User: The target is a DUF393 domain-containing protein from Alphaproteobacteria: MPQLTIWYNTRCPVCDAGIDWQRNKLLALVKSGRIAFKDINEQPEALAAFGADVDDVRRRLHATDEDGQLITGADVALLLWKLTPGEGWLATLLGNRVLRPLTRFGYDRFADVLFAWNKRKGHW

The starting nanobody, numbered sequentially, is: QLQLVESGGGLVQAGGSLRLSCTASGSTATIGWFRQGPGKEREFVAVIDLIKGKIYYVDSVKGRFTISRDNAKNTLYLQMNSLKSEDTAVYYCAAVALYNLNRLYWGKGTRVTVSS

Modelled complex:
Amino acid sequence: MPQLTIWYNTRCPVCDAGIDWQRNKLLALVKSGRIAFKDINEQPEALAAFGADVDDVRRRLHATDEDGQLITGADVALLLWKLTPGEGWLATLLGNRVLRPLTRFGYDRFADVLFAWNKRKGHW
Amino acid sequence: QLQLVESGGGLVQAGGSLRLSCTASGSTATIGWFRQGPGKEREFVAVIDLIKGKIYYVDSVKGRFTISRDNAKNTLYLQMNSLKSEDTAVYYCAAVALYNLNRLYWGKGTRVTVSS
């Protein structure tokens, strides 16, 4: 069982490309089975136990760990940077106690804009 | 800390039926079942979302499994009909407690074996 599962939406071309790029940087962890990237569209009920549906993942990244913890939004991005070689400084800078609220705010605004754009384009 | 106790697992022939039970020690926002087959990842089976009042099933069990709840006993049931060999797994009760909506708690599991 993977230590961390990233739930994302392949019907968002920006999201799909971004996750593909990040997954390629994490190949050692993916190949060892420690991280998994899963498309919520293929398992729409995967997060139902947390009260989250496909639309929640369309709005924000979600991640689950083997202990049953749910992580969403900017905190998923920060975690991925921490785990990615050469990107840990981003997690340290943008995830510190002072800047983390701004990082969350900025992520949420970007994600809202991206969600609205995808809906206007008819991607789901 | 929320505790979950499963019962009802066992050996059954293909095409048979089995009923699993899970009793929770406290109030839950969701409660349901996951399973882990031999050499496989733990997978979602069914859940009741008590906040939204909705029931969800994984596609492979729709029409065969039915989830239900006795609120007075804080007990969840999974009625498994038309069992197949691929349903062989350890079945885990899982719940999100009302006091922590981002944490899923697990039971110890009950083994279900479906023989040909």
């Amino acid at each position: 069982m993977p230590q961390l599962t990233i739930w994302y939406n392949t019907r968002c071309p920006v999201c799909d490309a971004g996750i593909d790029w990040q997954r390629n940087k994490l190949l050692a962890l993916v190949k060892s089975g420690r991280i998994a990237f899963k498309d919520i569209n293929e398992q729409p009920e995967a997060l139902a136990a947390f009260g989250a549906d496909v639309d929640d993942v369309r709005r924000r990244l979600h991640a689950t760990d083997e202990d049953g913890q749910l992580i969403t939004g900017a905190d998923v991005a920060l975690l991925l940077w921490k785990l990615t070689p050469g990107e840990g400084w981003l997690a340290t800078l943008l995830g510190n106690r002072v800047l983390r609220p701004l990082t969350r705010f900025g992520y949420d605004r970007f994600a809202d804009v991206l969600f609205a754009w995808n809906k206007r384009k008819g991607h789901w | 800390q929320l505790q979950l106790v499963e019962s009802g697992g066992g050996l059954v022939q293909a095409g048979g039926s089995l009923r699993l039970s899970c009793t929770a020690s406290g109030s839950t926002a969701t409660i349901g079942w996951f399973r882990q087959g031999p050499g496989k990842e733990r997978e979602f089976v069914a859940v009741i979302d008590l906040i939204k009042g909705k029931i969800y099933y994984v596609d492979s069990v729709k029409g065969r499994f039915t989830i239900s709840r006795d609120n007075a006993k804080n007990t969840l049931y999974l009625q498994m009909n038309s069992l197949k060999s691929e349903d062989t797994a350890v079945y885990y009760c899982a719940a999100v407690a009302l006091y922590n909506l981002n944490r899923l708690y697990w039971g110890k599991g009950t083994r279900v074996t479906v023989s040909s």

Model: All structures and binding outcomes here are predictions, with no experiments behind them.

User: Is complex formation favoured or disfavoured by changing the binder's tyrosine 56 to isoleucine and arginine 103 to lysine?

Model: Strongly favoured, by prediction. Ile56 still rests against target Ala48, and Lys103 keeps the hydrogen bond to the backbone of target Asp67. A smaller aliphatic side chain may suit that helical surface, but neither substitution is isolated. This design becomes the template for subsequent substitutions.

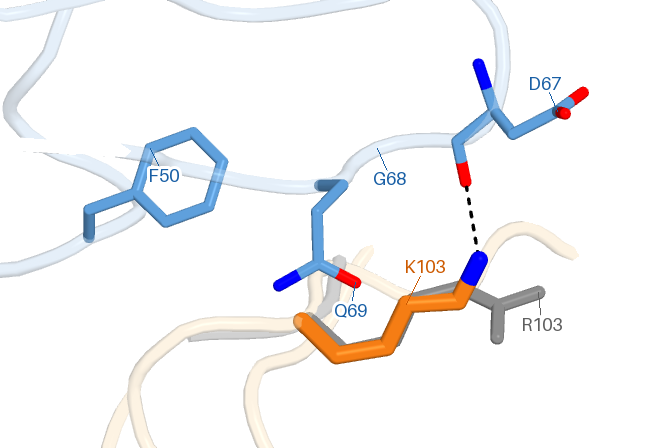
Arginine 103 (gray) to lysine (orange), with target Asp67 and Gly68 in blue. The close-ups each come from a single predicted structure, whose polar contacts are dashed; the text goes by what most predictions agree on, which may be fewer bonds.

User: With isoleucine 56 to tyrosine and asparagine 102 to histidine, should we expect improvement?

Model: No, expect a large decline. Tyr56 reaches target Glu45 as well as Ala48, while His102 adds packing and a hydrogen bond with target Leu70. These added contacts don't explain the loss.

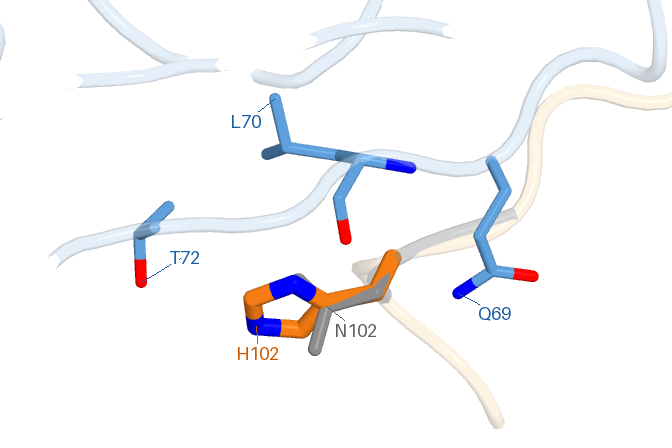
Asparagine 102 to histidine, with target Gln69 and Leu70.

User: Do threonine 30 to leucine and asparagine 102 to phenylalanine make the binder less sticky?

Model: Yes, much less in the prediction, which finds no reliable placement. Leucine lacks the hydroxyl that lets Thr30 bond to the backbone of target Ala49, which may contribute.

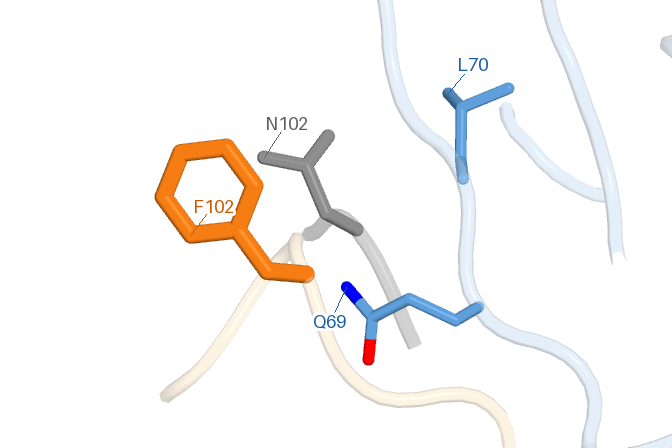
Asparagine 102 to phenylalanine, overlaid on the template's pose beside target Gln69 and Leu70.

User: Is binding favoured by asparagine 102 to methionine and lysine 103 to glutamine?

Model: It is predicted to be disfavoured. Met102 lies against target Leu70 and keeps their backbone pairing, but loses the hydrogen bond to target Gln69, a possible cost. Gln103 preserves the bond to target Asp67.

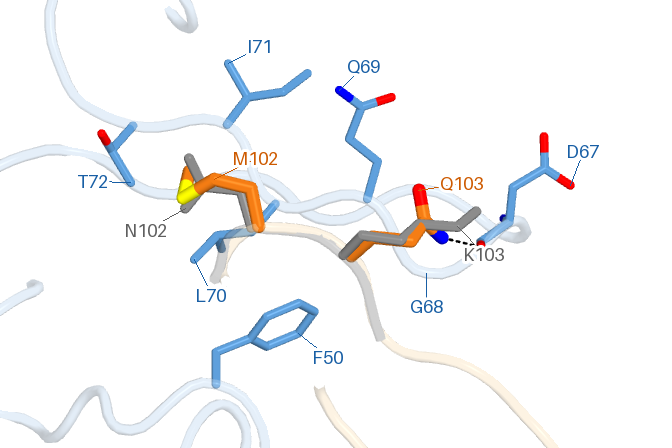
Asparagine 102 to methionine and lysine 103 to glutamine, with target Asp67 through Thr72.

User: Should asparagine 102 to histidine and lysine 103 to histidine improve the binder?

Model: No, expect no meaningful change, so the template stays. His102 gains contacts with target Leu70, while His103 trades the bond to target Asp67 for packing against Gly68. Histidine's tolerance at 102 here suggests that Tyr56 is the liability in their earlier pairing.

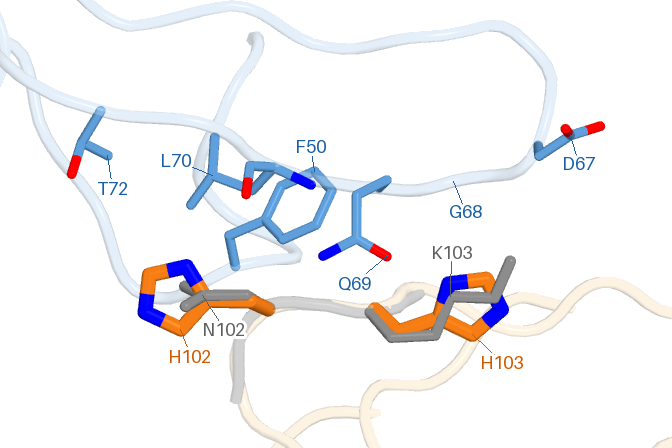
Asparagine 102 and lysine 103 to histidines, with target Asp67 through Leu70.

User: Is the binder less sticky with threonine 30 to valine and asparagine 102 to tryptophan?

Model: Yes, predicted binding is far weaker, and the arrangement is uncertain. Valine resembles threonine in shape, but its side chain cannot hydrogen-bond to target Ala49. Tryptophan's bulk may also disturb the pairing with target Leu70.

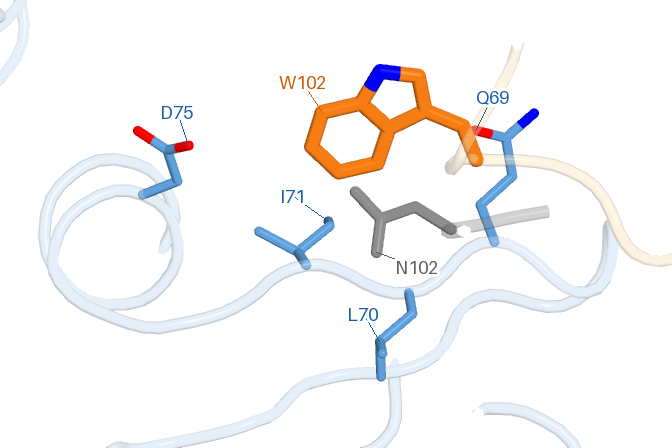
Asparagine 102 to tryptophan, with target Gln69, Leu70 and Ile71.

User: Do threonine 30 to serine and glycine 53 to arginine favour the complex?

Model: Yes, it is predicted to be favoured, and this becomes the template. Ser30 retains a hydroxyl and both contacts with target Ala49, although binder Phe34 and Leu104 lose their packing there. Like the glycine, Arg53 makes no consistent target contact, so the gain is unexplained.

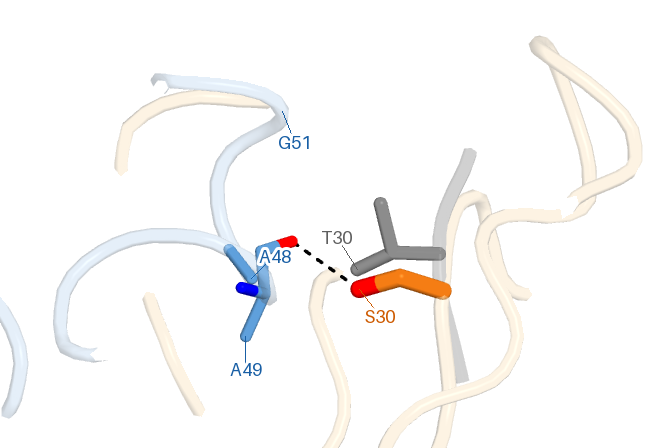
Threonine 30 to serine, with target Ala48, Ala49 and Gly51.

User: Should we expect improvement from leucine 104 to valine?

Model: No, expect a steep decline, with no dependable pose. Leu104 nestles against target Phe50 and Gly68 and pairs backbones with the latter. The shorter valine probably cannot fill that space.

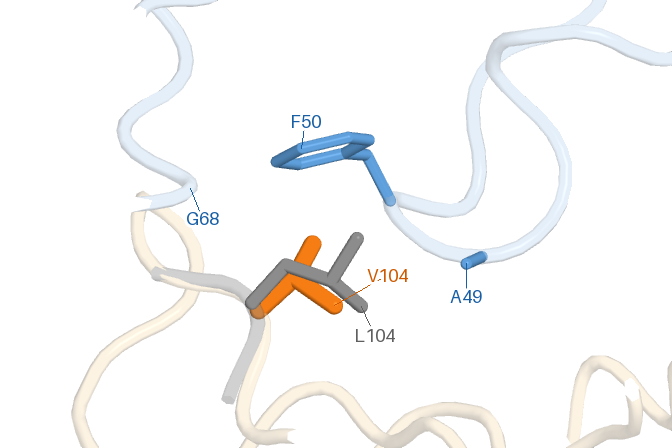
Leucine 104 to valine, with target Phe50 and Gly68.

User: Do valine 47 to glutamine and leucine 104 to lysine reduce stickiness?

Model: Yes, predicted stickiness falls sharply, and the binder's position is unresolved. Val47 covers target Ala48 and Ala49, and Leu104 meets target Phe50. Burying polar or charged groups on this nonpolar patch is probably costly.

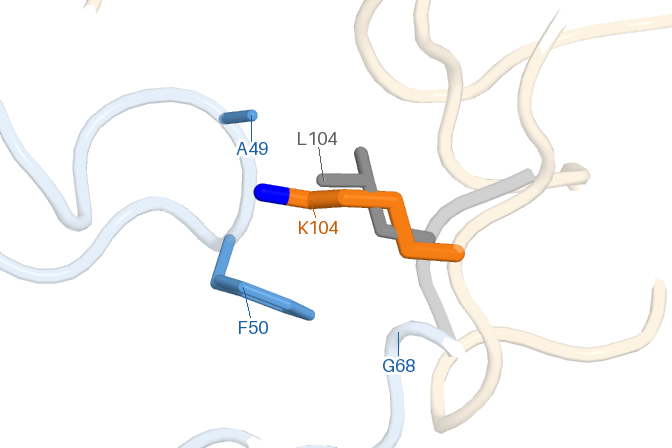
Leucine 104 to lysine, overlaid on the template's pose beside target Phe50 and Gly68.

User: Is association favoured or disfavoured by valine 96 to leucine and leucine 104 to valine?

Model: Heavily disfavoured in the model, without a convincing complex. Both original side chains touch target Phe50. Val104 is already damaging alone, and lengthening residue 96 fails to compensate.

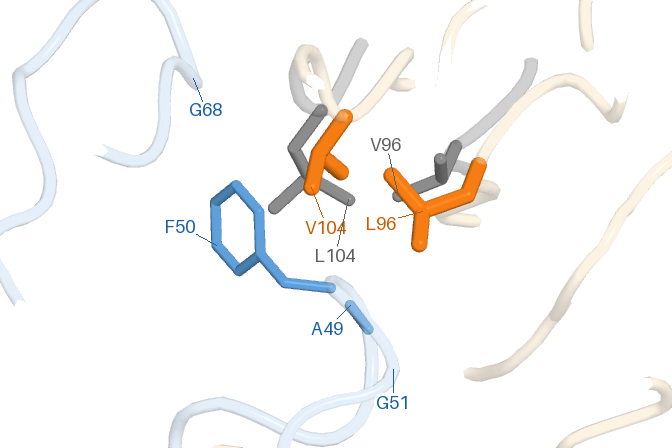
Valine 96 to leucine and leucine 104 to valine, with target Ala49 and Phe50.

User: Would serine 30 to isoleucine and asparagine 102 to tyrosine improve the binder?

Model: No, expect a large decline and an uncertain pose. Isoleucine removes the hydroxyl that bonds to target Ala49, and tyrosine may crowd the target strand at Leu70. Either could be responsible.

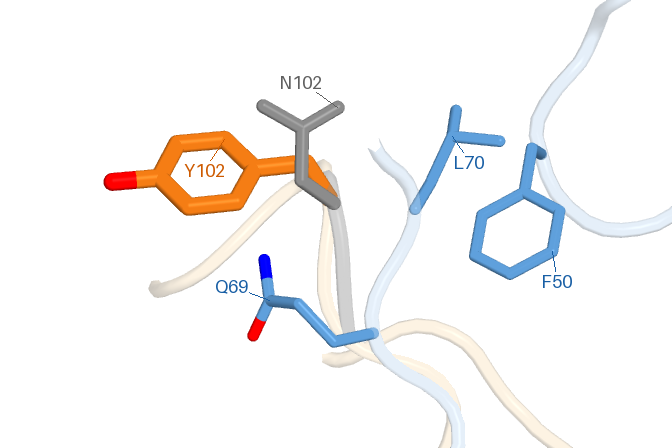
Asparagine 102 to tyrosine, overlaid on the template's pose beside target Gln69 and Leu70.

User: With valine 47 to isoleucine and lysine 52 to isoleucine, is the binder less sticky?

Model: Yes, far less by prediction, with no settled placement. Ile52 lacks lysine's amine for bonding to the backbone of target Gly51, and Ile47's extra carbon may fit poorly against target Ala48 and Ala49.

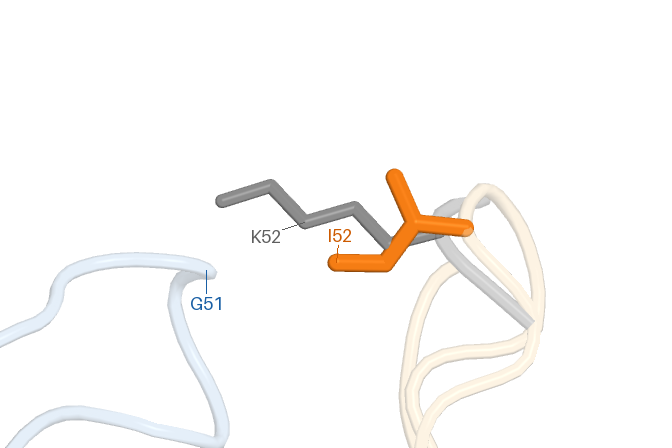
Lysine 52 to isoleucine, overlaid on the template's pose beside target Gly51.

User: Do aspartate 49 to tryptophan and leucine 104 to phenylalanine favour binding?

Model: Predicted binding is strongly disfavoured, and the geometry is unreliable. Binder Asp49 only grazes target Ala48 and Gly51, while Leu104 already sits against target Phe50. There may be too little room for the rings.

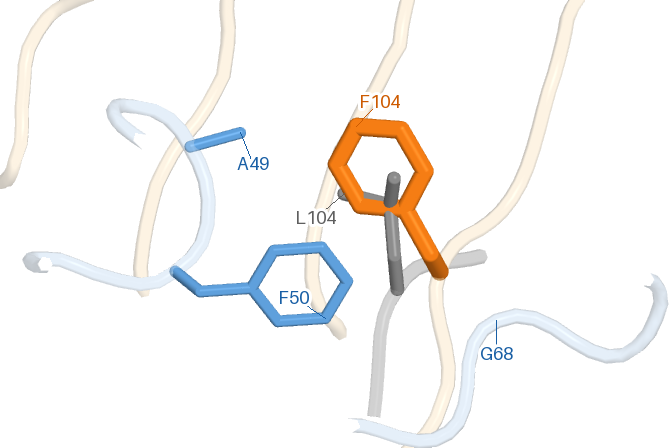
Leucine 104 to phenylalanine, with target Ala49, Phe50 and Gly68.

User: Should serine 30 to arginine and asparagine 102 to glutamate help?

Model: No, expect a much poorer binder with no clear pose. Long, charged side chains replace compact, neutral ones, possibly disrupting the hydrogen bonds to target Ala49, Gln69 and Leu70.

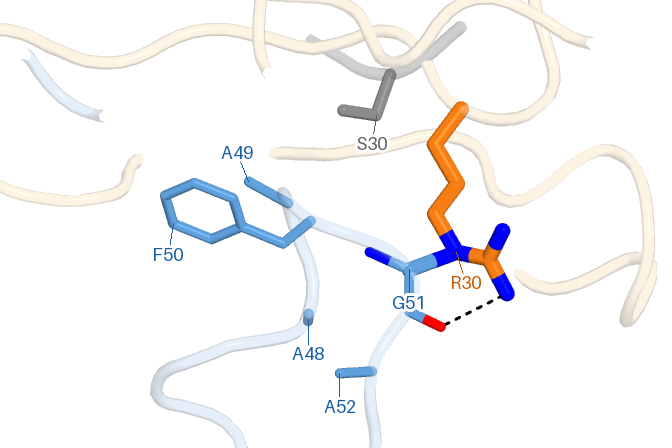
Serine 30 to arginine, with target Ala48 through Ala52.

User: Does stickiness drop with isoleucine 56 to leucine and asparagine 102 to isoleucine?

Model: Yes, a large drop is predicted. Leu56 loses the packing against target Glu45 and only brushes Ala48, which also loses contact with binder Phe44 and Val47. Ile102 keeps the backbone pairing with target Leu70 but drops the bond to Gln69. Both patches appear to loosen.

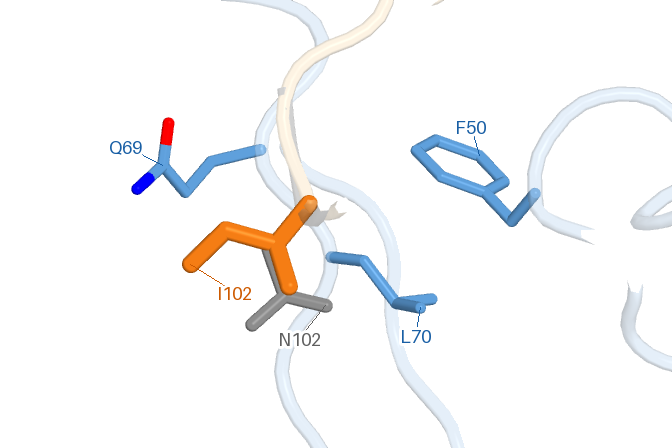
Asparagine 102 to isoleucine, with target Phe50, Gln69 and Leu70.

User: Is the complex favoured by serine 30 to isoleucine and isoleucine 56 to asparagine?

Model: Strongly disfavoured, and the computed placement is doubtful. Position 30 loses its hydroxyl beside target Ala49, while position 56 turns polar against target Ala48. Both plausibly mismatch their surroundings.

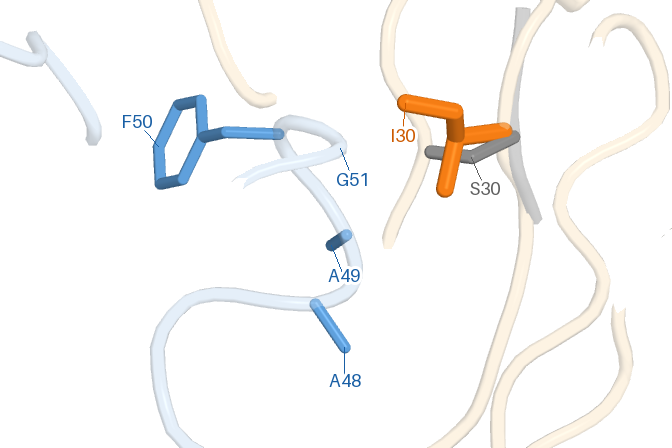
Serine 30 to isoleucine, overlaid on the template's pose beside target Ala48 through Gly51.

User: If we introduce valine 96 to alanine, should the binder improve?

Model: Yes, improvement is expected, and this becomes the template. Val96 presses against target Ala49 and Phe50, whereas Ala96 scarcely reaches Ala49. Binder Phe34 regains target Ala49, binder Glu41 meets target Pro2, and binder Arg42 bonds to the backbone of target Glu66. Although binder Ser30 and Leu104 lose some packing, the smaller residue may let the nanobody settle more favourably.

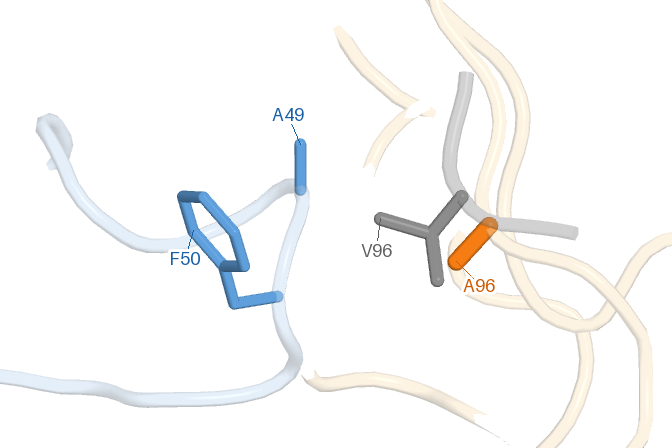
Valine 96 to alanine, with target Ala49 and Phe50.

User: Do valine 47 to methionine and isoleucine 56 to tyrosine leave the binder less sticky?

Model: Yes, predicted binding is much weaker, with no trustworthy pose. Val47 and Ile56 both lie against the target helix at Ala48, where two larger side chains may prevent a close fit.

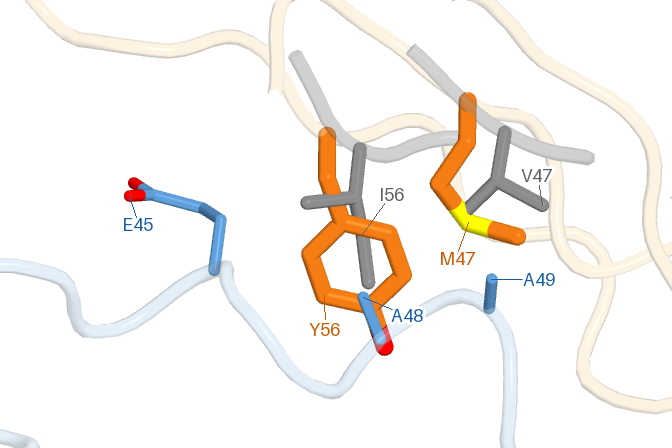
Valine 47 to methionine and isoleucine 56 to tyrosine, with target Glu45, Ala48 and Ala49.

User: Which design ranks highest, and what does this target want?

Model: The design carrying Ser30, Arg53, Ile56, Ala96 and Lys103, predicted to be far better than the start: QLQLVESGGGLVQAGGSLRLSCTASGSTASIGWFRQGPGKEREFVAVIDLIKRKIIYVDSVKGRFTISRDNAKNTLYLQMNSLKSEDTAVYYCAAAALYNLNKLYWGKGTRVTVSS

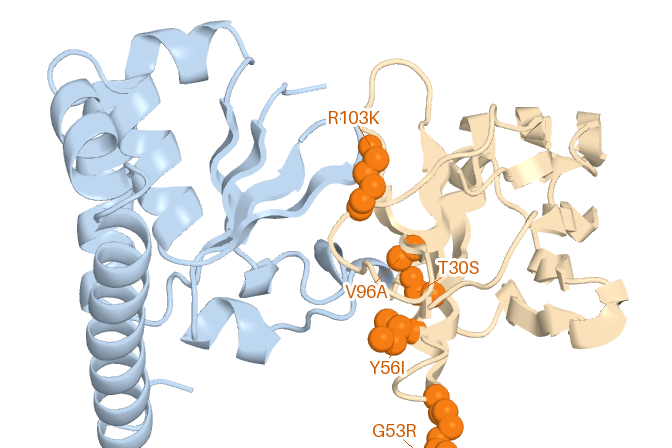
The final complex, with the target pale blue, the binder pale orange and substituted side chains as orange spheres.

The predictions favour nonpolar cover over target Ala48, Ala49 and Phe50, supplied by binder Phe34, Phe44, Val47, Ile56 and Leu104. Single substitutions support leucine over valine at 104 and alanine over valine at 96. The other preferences are inferred from paired substitutions and contacts.

Around that patch, they favour hydrogen bonds to the target's backbone: a small hydroxyl residue at binder position 30 for Ala49, lysine at 52 for Gly51, and a donor such as lysine at 103 for Asp67. Binder residues 102 and 104 pair backbones with target Leu70 and Gly68, and asparagine or histidine at 102 preserves the bond to target Gln69. Binder Glu41 adds a salt bridge to target Lys38.

The predictions argue against losing the hydroxyl at 30, enlarging 47, placing tyrosine at 56, putting large hydrophobic residues at 102, or introducing polar side chains at 47, 56 or 104.